# Shaping an antibody interface with SdhE

The starting design is an antibody Fv whose loops rest against helices and loops of the FAD assembly factor SdhE from Sphingomonadales. All structures and binding outcomes here come from computation, not measurement.

Target sequence: MNDNDSPAHRLARMKFRAWHRGTREADYMIGCFFDTRHAGWDAAALDWFERLLEEDDVDIMAWALGTQPVPAAFEGPEMDAMRRLDYVDIPR

Starting design: VH: QVQLVQSGAEVKKPGSSVKVSCKASGYIFFVLAIHWVRQAPGQGLEWMGEIFIALGDTDYNQRFKGRVTITADESTSTAYMELSSLRSEDTAVYYCARYDYSEGVNKLIWGQGTLVTVSS VL: DIVMTQTPLSLSVTPGQPASISCRSSQSLDDDYSPTKLHWYLQKPGQSPQLLIYEASNRLSGVPDRFSGSGSGTDFTLKISRVEAEDVGVYYCMQDKRDSLTFGQGTKLEIK

Modelled complex:
């Protein structure tokens, strides 16, 4: 196992990707969601989020805001939590 | 359906201030940024700044050198742009805008525009 | 701040002829994690700006296929293969990378 696959390195990579989406709206949506929720995630939820990060921000934003239906591949408790939008207000 | 409805036209004297409102209808106002863009007669589009209401963040075009202040009232879903020390060159249509994600693209939705005329 | 420079600032075109508009940014608009942050808007007389092309090359639904966008990095082009009377207006490139929206100066398209 190399250092790039370590749990700590994986989390750091996911945090960086969550906060570097290219627009402030997407950064806040995806980054705040990761920061508030990842500590409670099991392996399946981490895998789900890592797959989510590969999707286009326009689609992620539409799913989270409820302006387009969530694809079956992303349905589940993590997406339900993301759609609650209660994490964008995190104090800095 | 998200709509942005702006306050009406204003006539101002040089040296005064103007405050334009932009009321957002639809849910989720506080999670998205509101941008302000102006257009002088016969001229191009000029970004003035934005507010990201959920975090209290603002960002301004430095061309205005602190003459612009953007605020919001979450309880009324209304953003405000105030421009102080008005000059004749500030005569323009002022737009608010925000992103709409309902069509699967990163498309700006624009308010109807507010004409501000600065004349003595 | 990212500066957007459009050329030409004005075009006068015979109906049916092609038109080409260039847009250059002072910084790369590409991103490792997201599509290119360059978009084209048309402002028809008396209207607010309307999106034509998003992310450099994608036509918005309902935009005629005579419109195409291309480019990457700092150099982008909007082409109209056959200009029609309804294409009159001012064309703007716009970037939305990270911290601000900035527009090119605009290109006014007129019919000869």
């Amino acid at each position: 196992m190399n250092d790039n696959d370590s749990p700590a390195h994986r989390l750091a990579r996911m945090k960086f990707r969550a906060w570097h989406r290219g627009t402030r709206e997407a950064d806040y949506m995806i980054g705040c969601f990761f920061d508030t929720r990842h500590a409670g995630w099991d392996a399946a939820a981490l895998d789900w989020f890592e797959r989510l990060l590969e999707e286009d921000d326009v689609d992620i934003m539409a799913w989270a805001l409820g302006t387009q239906p969530v694809p079956a591949a992303f349905e589940g408790p993590e997406m339900d939590a993301m759609r609650r939008l209660d994490y964008v207000d995190i104090p800095r | 359906q998200v709509q942005l409805v702006q306050s009406g036209a204003e006539v101002k004297k040089p040296g005064s201030s103007v405050k334009v409102s932009c009321k957002a209808s639809g849910y989720i106002f506080f999670v998205l940024a509101i941008h302000w863009v102006r257009q002088a007669p016969g001229q191009g589009l000029e970004w003035m700044g934005e507010i990201f209401i959920a975090l209290g963040d603002t960002d301004y075009n430095q061309r205005f050198k602190g003459r612009v202040t953007i605020t919001a009232d979450e309880s009324t879903s209304t953003a405000y742009m105030e421009l102080s020390s008005l000059r004749s060159e500030d005569t323009a249509v002022y737009y608010c805008a925000r992103y709409d994600y309902s069509e699967g693209v990163n498309k700006l939705i624009w308010g109807q525009g507010t004409l501000v005329t600065v004349s003595s | 701040d990212i500066v957007m420079t459009q050329t030409p600032l004005s075009l006068s075109v015979t109906p049916g002829q092609p038109a080409s508009i260039s847009c250059r940014s002072s910084q790369s608009l590409d991103d490792d994690y997201s599509p290119t942050k360059l978009h084209w808007y048309l402002q028809k007389p008396g209207q607010s700006p309307q999106l034509l092309i998003y992310e450099a090359s994608n036509r918005l639904s309902g935009v005629p296929d005579r419109f195409s966008g291309s480019g990457s990095g700092t150099d982008f082009t909007l082409k109209i293969s056959r200009v029609e009377a309804e294409d009159v207006g001012v064309y703007y490139c716009m970037q939305d990378k990270r911290d601000s929206l900035t527009f090119g100066q605009g290109t006014k398209l007129e019919i000869k």

H: and L: mark the binder's heavy and light chains, and unprefixed residues belong to the target. Numbering is sequential along each chain.

The heavy chain makes most of the contact. H:Glu50 and H:Asp57 form salt bridges with Arg24, H:Ala33 and H:Tyr101 hydrogen-bond to Glu25, and H:Tyr101 also covers Val58, Met61, Ala62 and Leu65. The light chain lies along Phe16, Arg17, Arg21 and Gly22. Each variant is compared with the baseline, the best design so far.

## 1. H:Glu50→Ile + L:Asp31→Ser

What happens without these two acids, the first paired with Arg24 and the second grazing Gly22?

Prediction: The variant is predicted to bind far worse and is dropped. It cannot be placed reliably on the target, so contacts cannot explain the loss or assign it to either replacement.

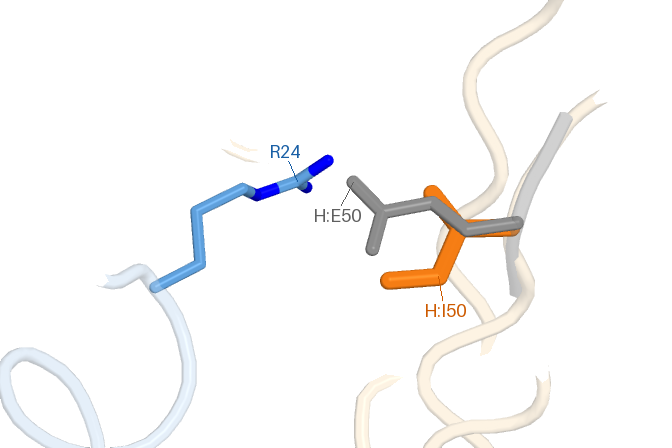
H:Glu50→Ile near Arg24, overlaid on the earlier design's pose, with the old side chain gray, the new one orange and the target blue. In every panel, a dashed line is a polar contact in that particular model; only those that persist from model to model count as bonds in the text.

## 2. H:Leu55→Met

H:Leu55 rests against Tyr28. How does an unbranched side chain fare here?

Prediction: The modelled interface improves, and this becomes the baseline. H:Met55 lies against Ile90, suggesting that its longer, flexible chain reaches the neighboring nonpolar surface more easily.

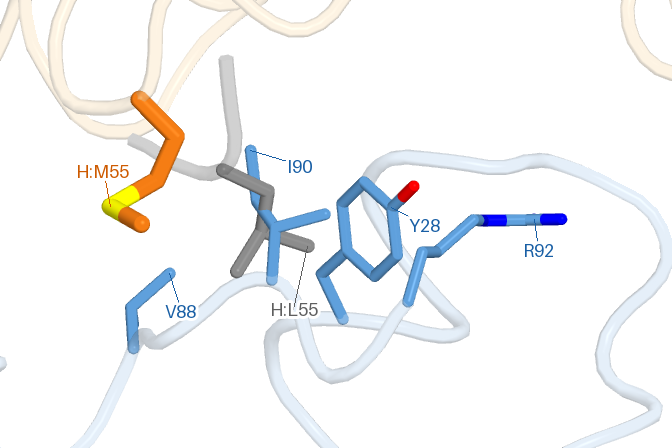
H:Leu55→Met with Tyr28, Val88, Ile90 and Arg92.

## 3. H:Glu50→Val + L:Ser34→Arg

H:Glu50 pairs with Arg24, and L:Ser34 brushes Arg21. What follows from removing an acid and adding a base?

Prediction: Predicted affinity is about the same, and the baseline stays. H:Val50 hardly reaches Arg24, while L:Arg34 lies against Arg21, hydrogen-bonds to its backbone and pairs with the target's Asp57. These gains may offset the lost salt bridge, though contacts also shift elsewhere.

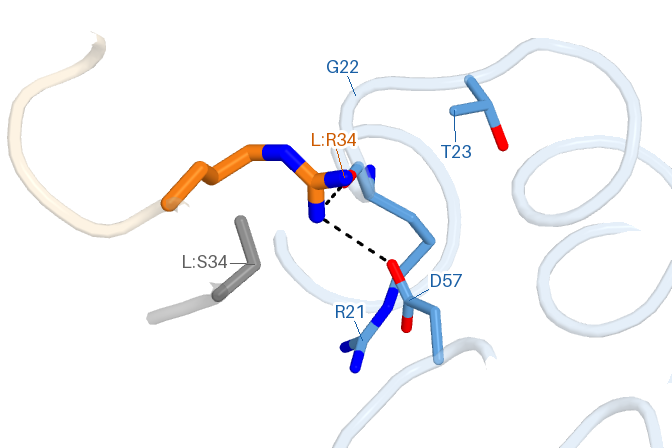
L:Ser34→Arg with the target's Arg21, Gly22, Thr23 and Asp57.

## 4. H:Ile28→Gly + H:Phe30→Arg

H:Ile28 skims Leu65 and Leu85, and H:Phe30 has no lasting target contact. What does replacing both hydrophobic residues do?

Prediction: The pair is computed to be favorable and is carried forward. H:Arg30 forms a salt bridge with Asp89, and H:Gly28 stays near Leu65. H:Tyr27 gains packing against Leu65 and Thr67, as does H:Phe52 against Val88. The charge pair may help, and glycine may let the loop settle, but their effects cannot be separated.

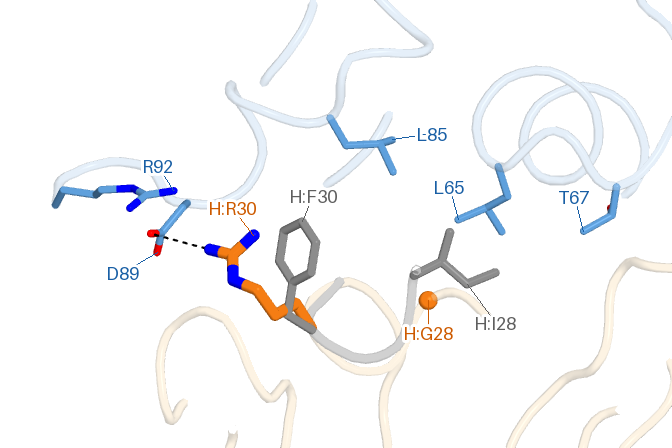
H:Ile28→Gly + H:Phe30→Arg with Leu65, Thr67, Leu85, Asp89 and Arg92.

## 5. H:Tyr99→Ala

H:Tyr99 only just reaches Glu25. What if its ring is removed?

Prediction: Predicted binding holds steady, and the baseline keeps tyrosine. Alanine makes similarly faint contact, so the ring probably contributes little, although H:Phe52 loses its packing with Val88 and H:Met55 with Asp89.

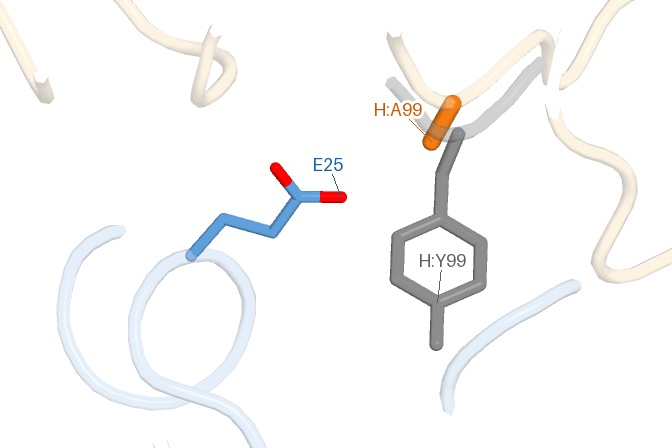
H:Tyr99→Ala beside Glu25.

## 6. H:Val105→Tyr

H:Val105 grazes Val58. How does a larger residue compare?

Prediction: The replacement is computed to be neutral and is not kept. Tyrosine also just grazes Val58, so the extra bulk apparently finds nothing to cover.

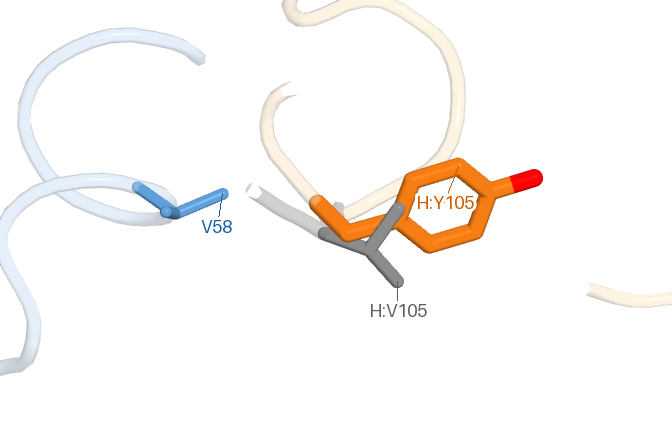
H:Val105→Tyr beside Val58.

## 7. H:Asn106→Arg

H:Asn106 lightly touches Val58. What does a long, positive side chain do here?

Prediction: Predicted affinity is higher, making this the new baseline. H:Arg106 packs against Thr23 and forms a salt bridge with Glu25. Among other shifts, H:Ser102 meets Thr67 and H:Tyr101 loses its packing with Glu25. The likely benefit is a countercharge for an acid already enclosed by the binder.

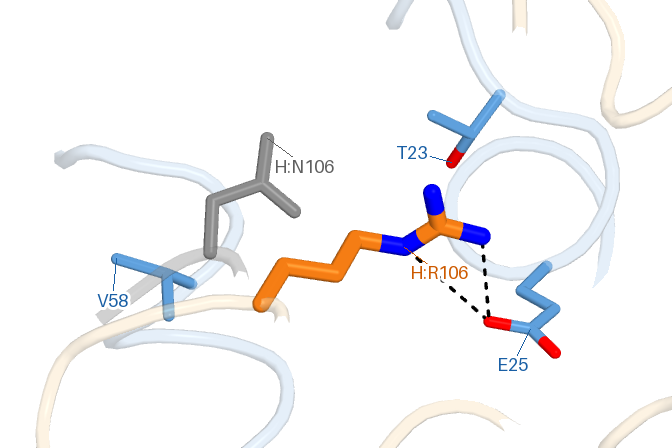
H:Asn106→Arg with Thr23, Glu25 and Val58.

## 8. L:Ser34→Tyr + L:Arg98→Phe

L:Ser34 skims Arg21 and Gly22, while L:Arg98 skims Gly22, Arg24 and Asp27. How do two aromatic rings fare?

Prediction: The variant is predicted to bind about as well, leaving the baseline in place. Both rings settle against Gly22, and L:Tyr34 also against Arg21. Extra packing on this polar loop seems to offer little.

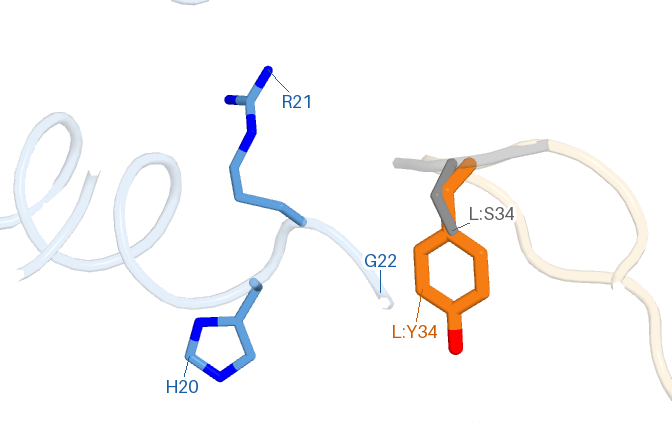
L:Ser34→Tyr with His20, Arg21 and Gly22.

## 9. H:Tyr27→Phe + L:Lys97→His

H:Tyr27 lies against Leu65 and Thr67, and L:Lys97 brushes Gly22. What comes of changing both?

Prediction: Modelled binding hardly moves, and neither replacement is kept. H:Phe27 retains only Thr67, and L:His97 remains peripheral. H:Tyr101 loses its backbone hydrogen bond to Thr67, and L:Arg98 closes on the like-charged Arg24. The contacts do not explain why this costs so little.

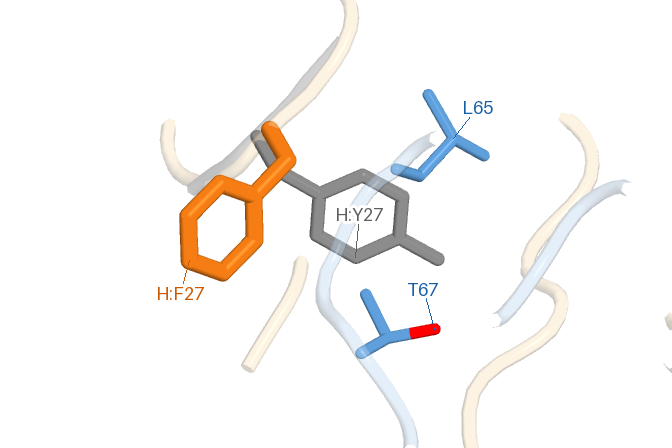
H:Tyr27→Phe with Leu65 and Thr67.

## 10. L:Tyr33→Lys

L:Tyr33 leans on Phe16. What if lysine takes its place?

Prediction: Predicted affinity is essentially unchanged, and the baseline stands. Lysine finds no stable partner on the target, which suggests the aromatic contact is dispensable.

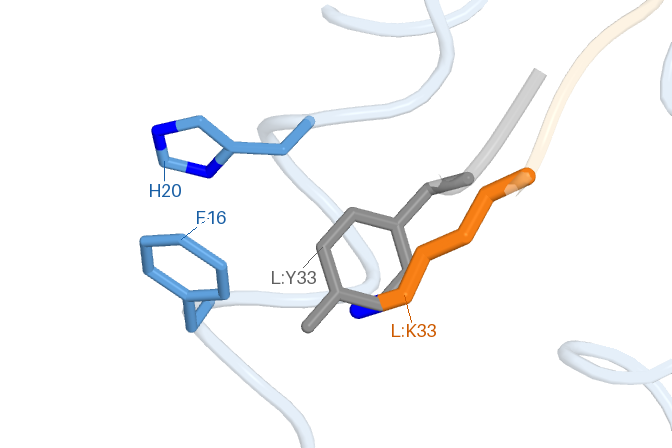
L:Tyr33→Lys with Phe16 and His20.

## 11. L:Lys37→Ala + L:Arg98→Gln

L:Lys37 makes glancing contact with Gly22 and Thr23, and L:Arg98 with Gly22, Arg24 and Asp27. What does removing both charges do?

Prediction: The computed effect is neutral, so the pair is set aside. L:Ala37 falls out of contact, and L:Gln98 brushes Gly22, Thr23 and Asp27. These charges appear to matter little.

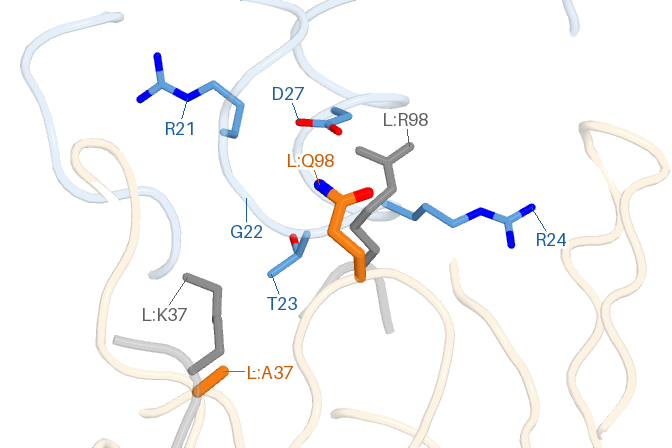
L:Lys37→Ala + L:Arg98→Gln with Arg21, Gly22, Thr23, Arg24 and Asp27.

## 12. H:Leu32→Tyr + H:Tyr101→Asp

H:Leu32 sits against Glu25 and Leu65. H:Tyr101 covers Val58, Met61, Ala62 and Leu65 and hydrogen-bonds to Glu25 and Thr67. What if one position gains a ring as the other loses one?

Prediction: Expected binding stays level, and the baseline is retained. H:Asp101 keeps only Val58 and Met61, while H:Tyr32 spans Glu25, Met61 and Leu65. The new ring may compensate for the old one, helped by added polar contacts such as a salt bridge from L:Asp99 to Arg24.

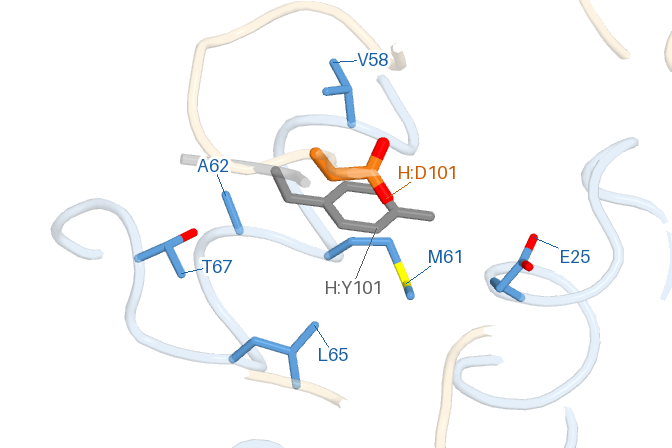
H:Tyr101→Asp with Glu25, Val58, Met61, Ala62, Leu65 and Thr67.

## 13. H:Ala33→Val

H:Ala33 hydrogen-bonds to Glu25 through its backbone. How does a branched side chain fit?

Prediction: The modelled interface is about as good, and alanine stays. Valine preserves the bond and packs against Glu25, while H:Phe52 loses that packing and contacts around Val88 rearrange. Gains and losses probably cancel.

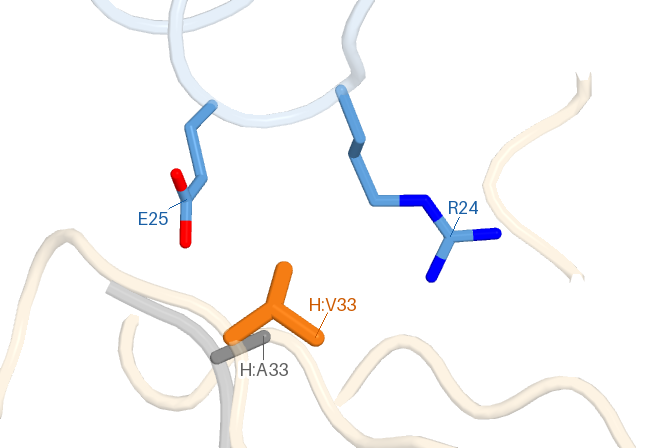
H:Ala33→Val with Arg24 and Glu25.

## 14. H:Arg30→Asn + H:Leu32→Asn

In this baseline H:Arg30 only grazes Asp89, while H:Leu32 rests on Glu25 and Leu65. What do two asparagines do?

Prediction: The modelled interface deteriorates, and the variant is dropped. H:Asn30 has no steady contact, and H:Asn32 scarcely reaches Glu25. The bond from H:Ala33 to Glu25, the salt bridge from H:Asp57 to Arg24 and the packing of H:Met55 with Val88 disappear. Losing nonpolar bulk at H:32 plausibly loosens the site, though neither replacement is tested alone.

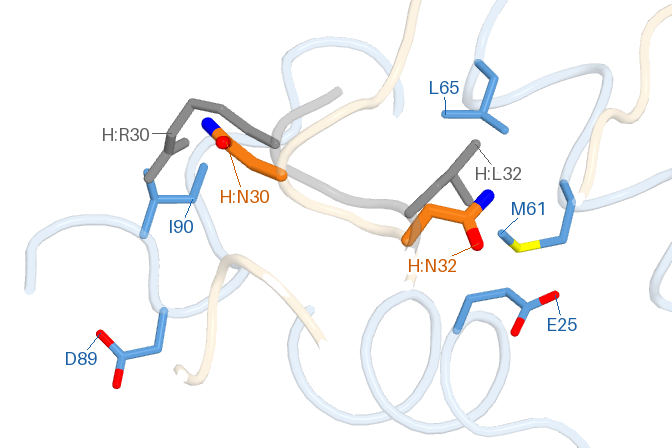
H:Arg30→Asn + H:Leu32→Asn with Glu25, Met61, Leu65, Asp89 and Ile90.

## 15. H:Arg30→Tyr

What if H:Arg30, with its light touch on Asp89, becomes tyrosine?

Prediction: Predicted affinity is similar, and arginine remains. H:Tyr30 hydrogen-bonds to Asp89, suggesting that a long hydrogen-bond donor serves here even without a charge.

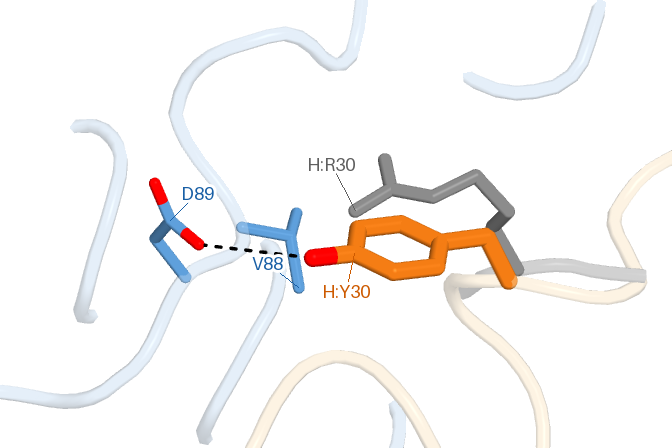
H:Arg30→Tyr with Val88 and Asp89.

## Which design ranks highest?

Variant 7, carrying H:Ile28→Gly + H:Phe30→Arg + H:Leu55→Met + H:Asn106→Arg, is predicted to bind far better than the start, and its interface is modelled with confidence.

Final design: VH: QVQLVQSGAEVKKPGSSVKVSCKASGYGFRVLAIHWVRQAPGQGLEWMGEIFIAMGDTDYNQRFKGRVTITADESTSTAYMELSSLRSEDTAVYYCARYDYSEGVRKLIWGQGTLVTVSS VL: DIVMTQTPLSLSVTPGQPASISCRSSQSLDDDYSPTKLHWYLQKPGQSPQLLIYEASNRLSGVPDRFSGSGSGTDFTLKISRVEAEDVGVYYCMQDKRDSLTFGQGTKLEIK

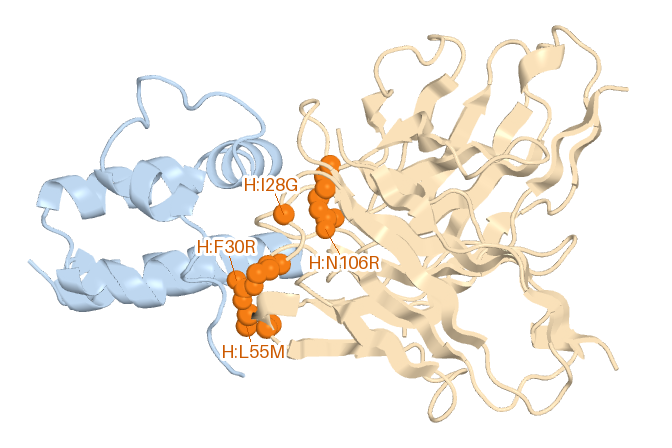
The final complex, with the target pale blue, the binder pale orange and side chains that differ from the start as orange spheres.

## What does this target want from a binder?

The predictions favor a heavy-chain interface that complements the adjacent charges of Arg24 and Glu25. Acids at H:50, H:57 and H:59 surround Arg24. Glu25 takes an arginine at H:106 and hydrogen bonds from H:Tyr101 and the H:33 backbone, while aromatic H:Phe52 lies across both target residues and Tyr28.

Around this center, they favor nonpolar bulk toward Met61 and Leu65, supplied by leucine at H:32 and tyrosine at H:101, although tyrosine at H:32 with aspartate at H:101 does about as well. Flexible methionine suits H:55 near Val88 to Ile90. With glycine at H:28, either arginine or tyrosine at H:30 can reach Asp89.

The combinations to avoid are short polar residues at both H:30 and H:32, and isoleucine at H:50 together with serine at L:31. The other light-chain replacements tried, and extra bulk at H:33 or H:105, bring no predicted gain.